The target was an FHA (forkhead-associated) domain-containing protein from Cyanophyceae. Its site consisted mainly of β-strands, with adjoining loops and a little helix, and presented a mixture of aliphatic, aromatic and charged side chains.

Target sequence: MADYSRVWATQTRRCSHPDRQWTIGRQKDCSIILRDRYVSRVHAVINSFLFANQPLYFIADYHSRNGTLINGLLIRHSTLLHHEDVIGIGRALLVFYYPEMFNEIDASMLSQLNKVSTSSVPWVG

Starting sequence of the 82-residue minibinder: PPLPLDPDEPFFVVFQWGDDGYVLVSVISGRRTYELGRPADDDDDDRRRRRRRFLRRLYRRFRRRFPPRFRRWFRRLLRRLR

A model of the two together, with the target as the first chain:
Amino acid sequence: MADYSRVWATQTRRCSHPDRQWTIGRQKDCSIILRDRYVSRVHAVINSFLFANQPLYFIADYHSRNGTLINGLLIRHSTLLHHEDVIGIGRALLVFYYPEMFNEIDASMLSQLNKVSTSSVPWVG
Amino acid sequence: PPLPLDPDEPFFVVFQWGDDGYVLVSVISGRRTYELGRPADDDDDDRRRRRRRFLRRLYRRFRRRFPPRFRRWFRRLLRRLR
């Protein structure tokens, strides 16, 4: 049977990219600033990693007071963002728009990426 | 003016809750924030039509991903923009 888990793990380790990190929060030095009292100073972090020459983006809640929602569901771990995901932070909604995501990745690889994201890809901070 | 978006990077369309529901306030691409005018601001008809078309495309693409109360509110927003 194919070793997609082994290939995925190798690419994850090699694709970490610290310059592609975005912070979301109330604090003025965040990459995405949300002026909302229900948003923590640093509320969430987005990290990108290269997979088959395509960056993919993972969001993790940074111990926020009110949590981070993806499509209405509270996330507990670093979570792969899919094109058109709706991110809920405080009273703000952010829609992640990344149409090229599905043009370059086959369904098998995407399934393995989702499996790894639910098993908590480490946030590098 | 058109948004100078990098085709290789994702972007975020940001909605914030206000007194009259969710308001589109910005589009964020890379490190840049493109503030969008309020729908009732001093807009000409062309700007209003472009904004409505963009929001309608956004709604059609995201309708399954939005919470029910957001969908009701968003449809009402589209009617107000005509």

All structures and binding outcomes described here were predicted computationally, and none was measured experimentally. Each trial mutated the best binder so far, termed the parent sequence, and was compared with it.

## Trial 1

Val14Phe+Arg61His+Arg65Lys altered the first strand and first helix of the starting binder, which had no reliable placement on the target. For binding, the combination was predicted to be detrimental. The variant could not be placed either, so no contacts explained the decline.

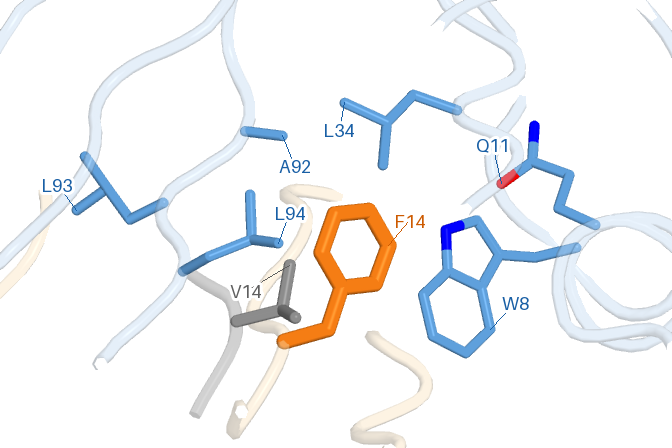
Val14Phe, with the old side chain in gray, the new in orange, and target residues including Trp8, Leu34 and Leu94 in blue. The close-ups each come from a single predicted structure, whose polar contacts are dashed; some don't hold up in repeat predictions, and the text doesn't count them.

## Trial 2

Next, Arg61Asn+Phe70Glu was examined, at two helical positions without defined contacts. Predicted binding was essentially unaffected. The variant could be positioned, but Asn61 only grazed target Glu84 and Glu70 found no lasting partner.

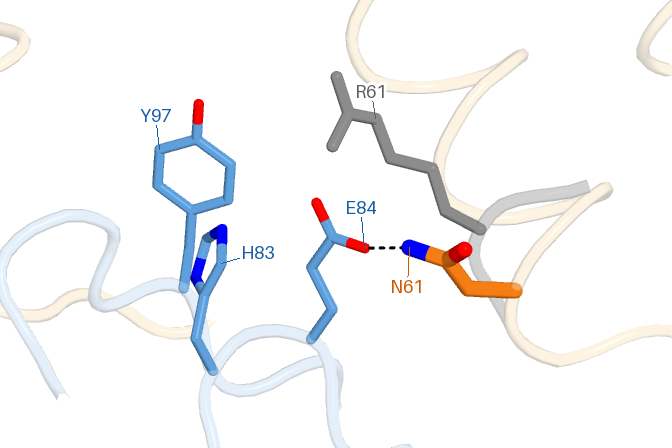
Arg61Asn beside target His83, Glu84 and Tyr97.

## Trial 3

Given Arg61Tyr alone, in the first helix of the still unplaced parent sequence, the model expected about the same binding. The aromatic ring brought no reliable docking arrangement.

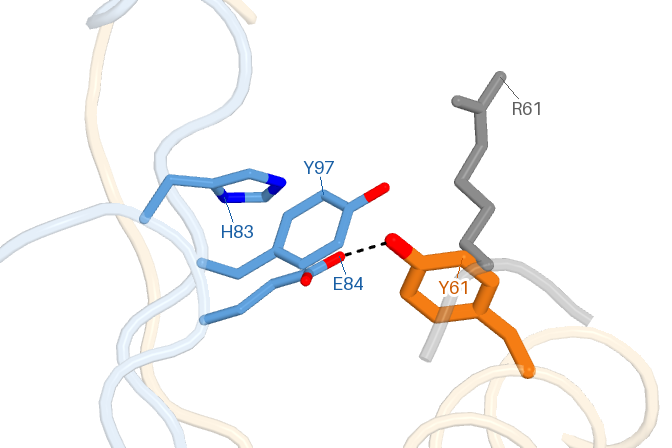
Arg61Tyr near target His83, Glu84 and Tyr97, with the old binder overlaid on the new pose.

## Trial 4

Val14Trp+Phe15Tyr enlarged two first-strand residues whose contacts were undefined. The pair was computed to be detrimental to binding. Placement remained uncertain, although both this trial and the first were compatible with bulk being unwelcome at position 14.

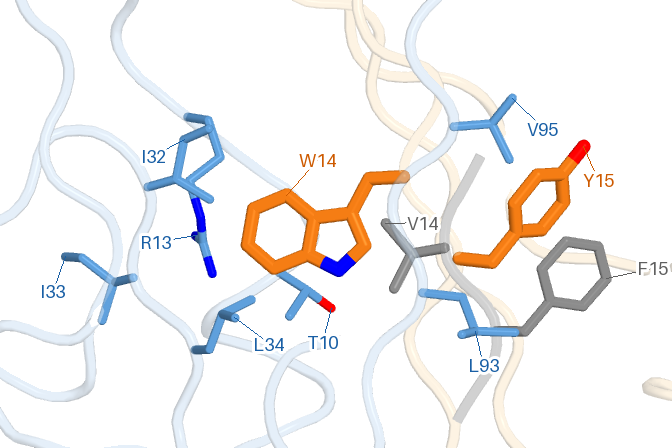
Val14Trp+Phe15Tyr with target residues including Leu34, Leu93 and Val95.

## Trial 5

Phe12Tyr+Phe15His+Ile28Leu was examined in the first and second strands, again without known prior contacts. Modelled binding was diminished. Two rings had become more polar, but without a dependable pose the cause remained unknown.

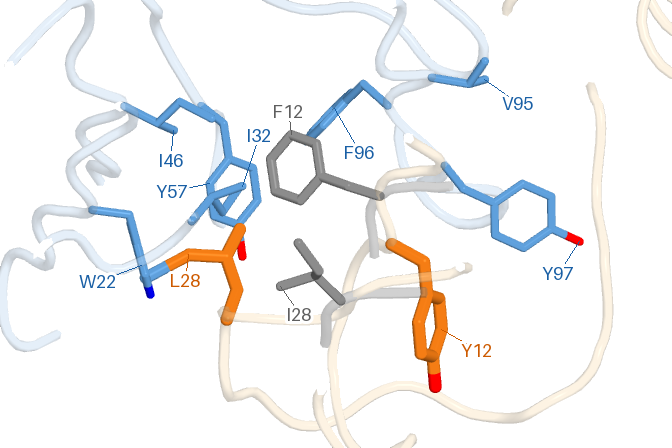
Phe12Tyr+Ile28Leu with target residues including Trp22, Ile32 and Phe96.

## Trial 6

Given Phe15Leu+Tyr22Ile+Arg65Gln, at two strand positions and one helical position with no established partners, the model expected little change in binding. Leu15 formed a backbone hydrogen bond with target Leu93, Gln65 brushed target Tyr97, and Ile22 made no persistent contact. The starting design remained the parent sequence.

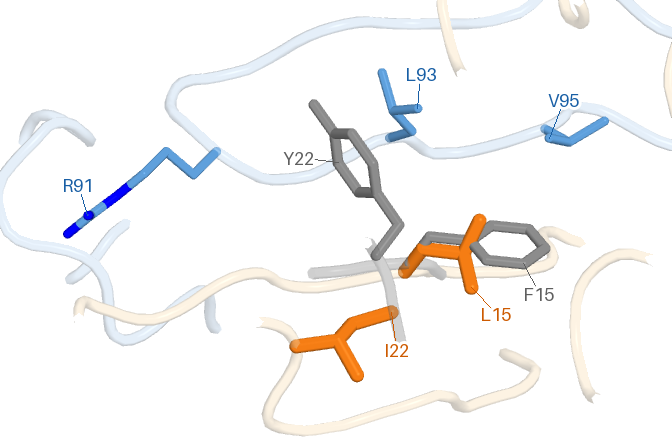
Phe15Leu+Tyr22Ile with target Arg91, Leu93 and Val95.

## Trial 7

Glu35Leu replaced an acidic residue in the third strand of the unplaced binder. For binding, it was predicted to be beneficial, and it was carried forward. Leu35 did not consistently touch the target, so the effect was probably indirect, perhaps through stabilization of the binder's own sheet.

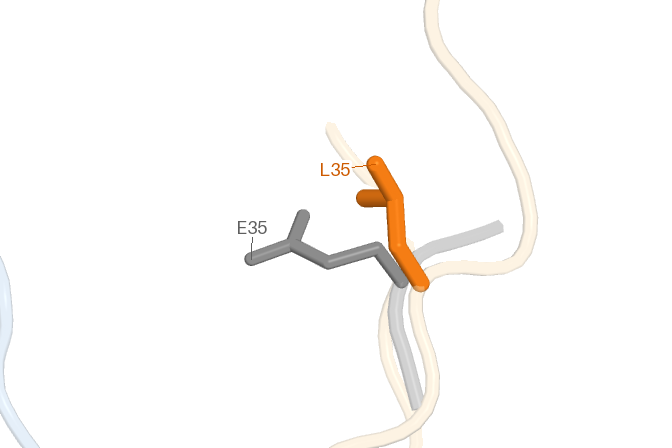
Glu35Leu, with no target residue near enough to be drawn.

## Trial 8

Asp8Gly was examined in a loop where the aspartate lay near the similarly charged target Glu100. Predicted binding was largely unaffected, and the mutation was not retained. The pose shifted, with Gly8 lightly touching target Tyr98 and Glu100. Any relief of repulsion may have been offset by glycine's flexibility.

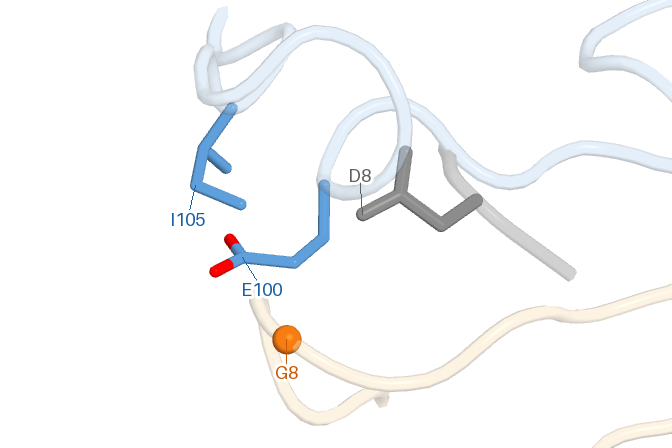
Asp8Gly near target Glu100 and Ile105, with the old binder overlaid on the new pose.

## Trial 9

Phe12Leu+Arg31Asp+Arg65Phe spanned a strand, a loop and a helix. Phe12 had packed against target Trp22, Ile32, Ile46, Ile87, Leu94 and Phe96, Arg31 had grazed target Asp19, and Arg65 had lacked a stable partner. Given these mutations, the model expected greatly improved binding, and all three entered the parent sequence.

Leu12 kept target Leu94 and Phe96, Asp31 made no lasting contact, and Phe65 rested on target Asn71 and Val86. Binder Val13 also gained packing on target Tyr97, and binder Trp17 on target Ala92 and Leu93. The smaller leucine may have let the strand settle while Phe65 anchored the helix, but neither contribution was isolated.

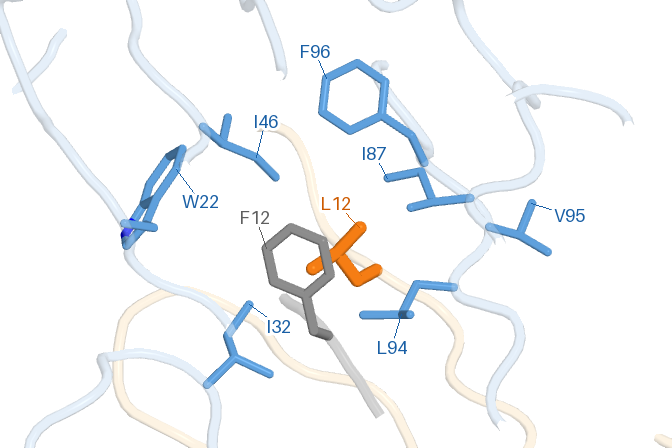
Phe12Leu with target residues including Trp22, Leu94 and Phe96.

## Trial 10

Before Phe11Tyr+Phe70Met, strand residue Phe11 shared a backbone hydrogen bond with target Tyr97 and packed against target Tyr97 and Leu113, while helical Phe70 had no regular partner. The pair was predicted to be strongly detrimental. In a shifted pose, Tyr11 retained only the Tyr97 interactions, Met70 brushed target Arg91, and binder Trp17 lost target Ala92 and Leu93. That lost packing may have mattered, but this trial could not assign it to either mutation.

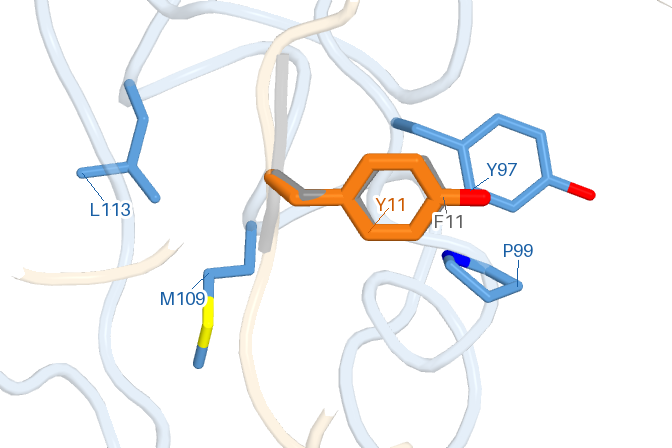
Phe11Tyr with target Tyr97, Pro99, Met109 and Leu113.

## Trial 11

Here Trp17Asp+Phe65Arg was examined. Strand residue Trp17 had hydrogen-bonded through its backbone to target Arg91 and covered Arg91, Ala92 and Leu93; helical Phe65 had lain on target Asn71 and Val86. Computed binding was sharply diminished.

Asp17 formed a salt bridge with target Arg91, and Arg65 scarcely reached target Glu84. As the binder moved, its Val13 and Phe62 lost target Tyr97, and its Asp19 lost a salt bridge with target Arg37. The new ion pair apparently could not replace the aromatic packing.

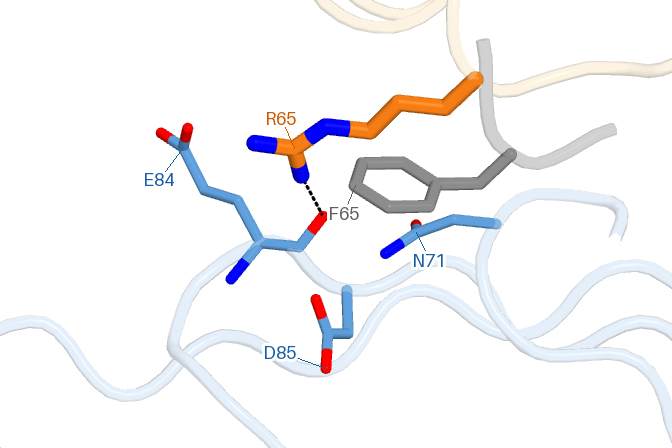
Phe65Arg near target Asn71, Glu84 and Asp85, with the old binder overlaid on the new pose.

## Trial 12

Leu3His+Val13Ser replaced a loop leucine that skimmed target Leu113, Asn114 and Thr118, and a strand valine that paired with the backbone of target Val95 and packed against Tyr97. The model expected much weaker binding. No reliable pose survived. Val13Ser seemed the likelier cause, since serine offers less nonpolar surface and favors strands less, but it was not tested alone.

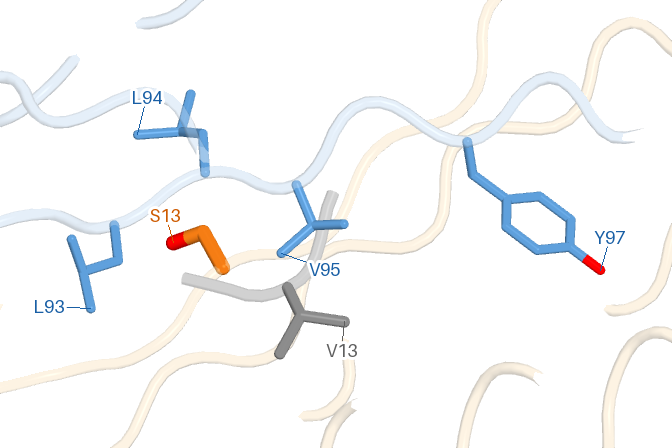
Val13Ser with target Leu93, Leu94, Val95 and Tyr97.

## Trial 13

Phe11Gly removed the first-strand ring that lay against target Tyr97 and Leu113. For predicted binding, it was highly detrimental. Gly11 kept the backbone hydrogen bond to Tyr97, but the pose changed, and binder Val13 and Phe62 left that tyrosine as binder Leu5 moved onto it. The ring probably organized the surrounding packing, and glycine may also have loosened the strand.

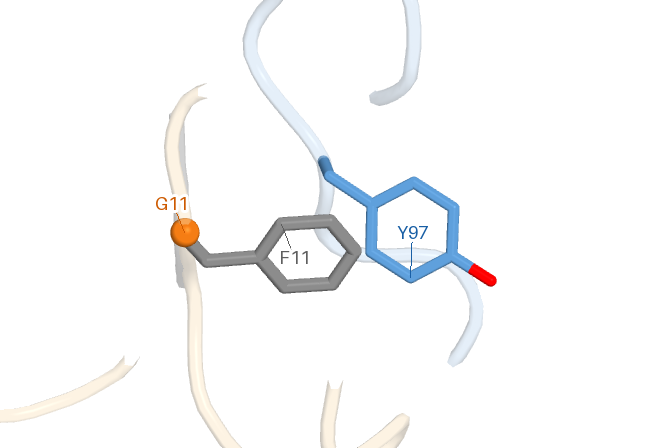
Phe11Gly beside target Tyr97, with the old binder overlaid on the new pose.

## Trial 14

Trp17Asp was examined alone, removing the indole from target Arg91, Ala92 and Leu93. Modelled binding was severely diminished. In the altered pose Asp17 held no stable contact, and binder Asp19 lost its salt bridges to target Arg37 and Arg91, although the backbone of binder Gly30 gained a hydrogen bond to target Trp22. The tryptophan therefore appeared to secure this end of the strand and the following loop.

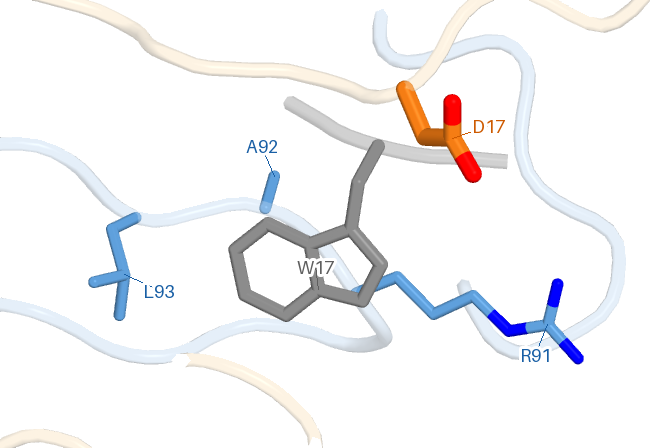
Trp17Asp with target Arg91, Ala92 and Leu93.

## Trial 15

Asp8Gly+Phe11Tyr changed the loop aspartate near target Glu100 and the strand ring against target Tyr97 and Leu113. Given this pair, the model expected improved binding, and both mutations joined the parent sequence.

The pose shifted, with Gly8 grazing target Tyr98 and Glu100 and Tyr11 keeping its backbone bond and packing with Tyr97. Removing a repulsive charge while preserving the ring may have helped, although Asp8Gly alone had been neutral in an earlier background. The result also cast suspicion on Phe70Met in trial 10.

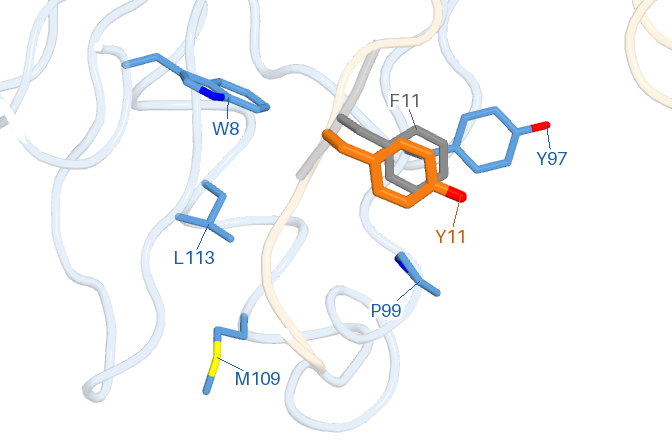
Phe11Tyr with target residues including Trp8, Tyr97 and Leu113.

## Trial 16

Before Phe15Met+Gly18Leu+Ala40Asp, strand residue Phe15 paired with the backbone of target Leu93, nearby Gly18 brushed target Arg91, and loop residue Ala40 had no consistent contact. The combination was predicted to be markedly detrimental.

Met15 kept the backbone bond and added packing on Leu93, while Leu18 and Asp40 lacked steady partners. The repositioned binder brought Phe62, Phe66 and Pro67 onto target Leu93, Arg91 and Leu69, respectively. However, its Trp17 lost packing on target Arg91 and Ala92, and its Arg61 lost a salt bridge to target Glu84. These losses may have outweighed the gains.

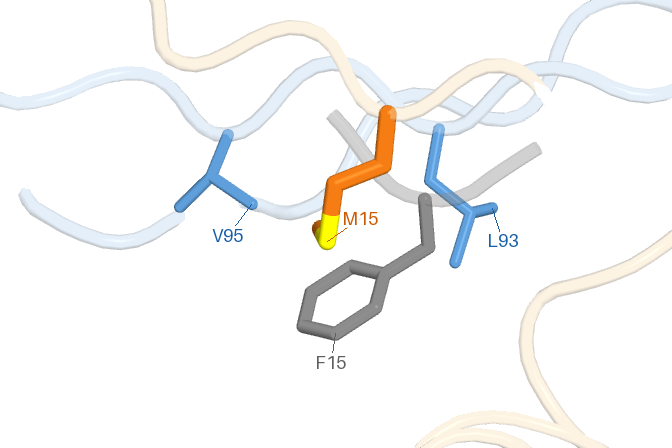
Phe15Met beside target Leu93 and Val95.

## Trial 17

Ser26Thr+Ala40Asp was examined at second-strand and loop positions that did not steadily touch the target. Predicted binding was greatly diminished. Neither new residue engaged the target, although the pose shifted and binder Phe15 gained packing on target Val95. The contacts did not explain the loss. Ala40Asp, shared with the previous trial, might have disturbed the binder's fold, but was never isolated.

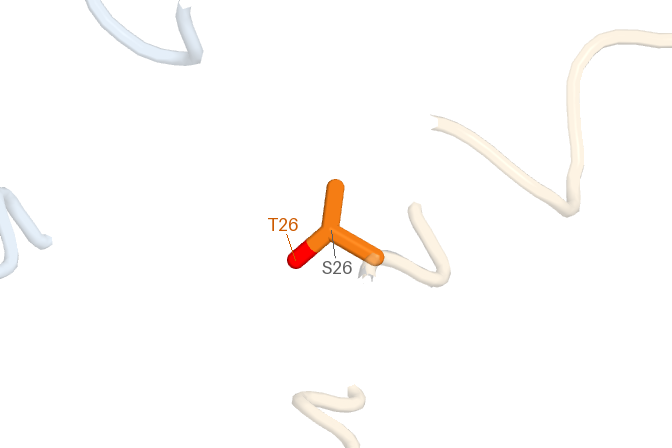
Ser26Thr, with the old binder overlaid on the new pose and no target residue near enough to be drawn.

## The resulting design

The best design came from trial 15 and carried Asp8Gly+Phe11Tyr+Phe12Leu+Arg31Asp+Glu35Leu+Arg65Phe. Its predicted binding was far better than that of the starting design, and its interface was modelled with confidence.

Final sequence: PPLPLDPGEPYLVVFQWGDDGYVLVSVISGDRTYLLGRPADDDDDDRRRRRRRFLRRLYRRFRRFFPPRFRRWFRRLLRRLR

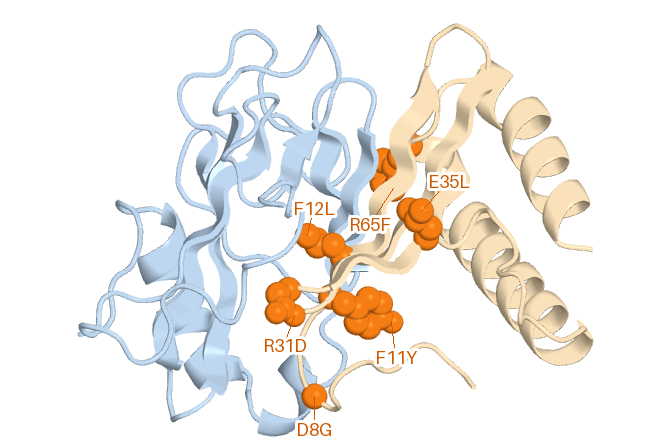
The final complex, with the target in pale blue, the binder in pale orange, and side chains differing from the start as orange spheres.

The predictions favored a binder strand whose positions 11, 13, 15 and 17 formed backbone hydrogen bonds with target Tyr97, Val95, Leu93 and Arg91, respectively. This pairing was best supported by an aromatic ring at 11 and valine at 13 against target Tyr97, leucine at 12 against target Trp8, Leu94 and Phe96, and tryptophan at 17 across target Arg91 to Leu93. On the binder's helix, aromatic Phe62 and Phe65 covered the surface around target Val86. Complementary charges completed the interface, with binder Asp19 meeting target Arg37 and Arg91, and binder Arg61 meeting target Glu84.

The predictions most clearly disfavored glycine at binder position 11 and aspartate at 17. Combined mutations argued more tentatively against serine at 13, bulky rings at 14, aspartate at 40, arginine at 65 and methionine at 70. Overall, they favored preserving the nonpolar packing at both ends of the paired strand over exchanging it for new contacts elsewhere.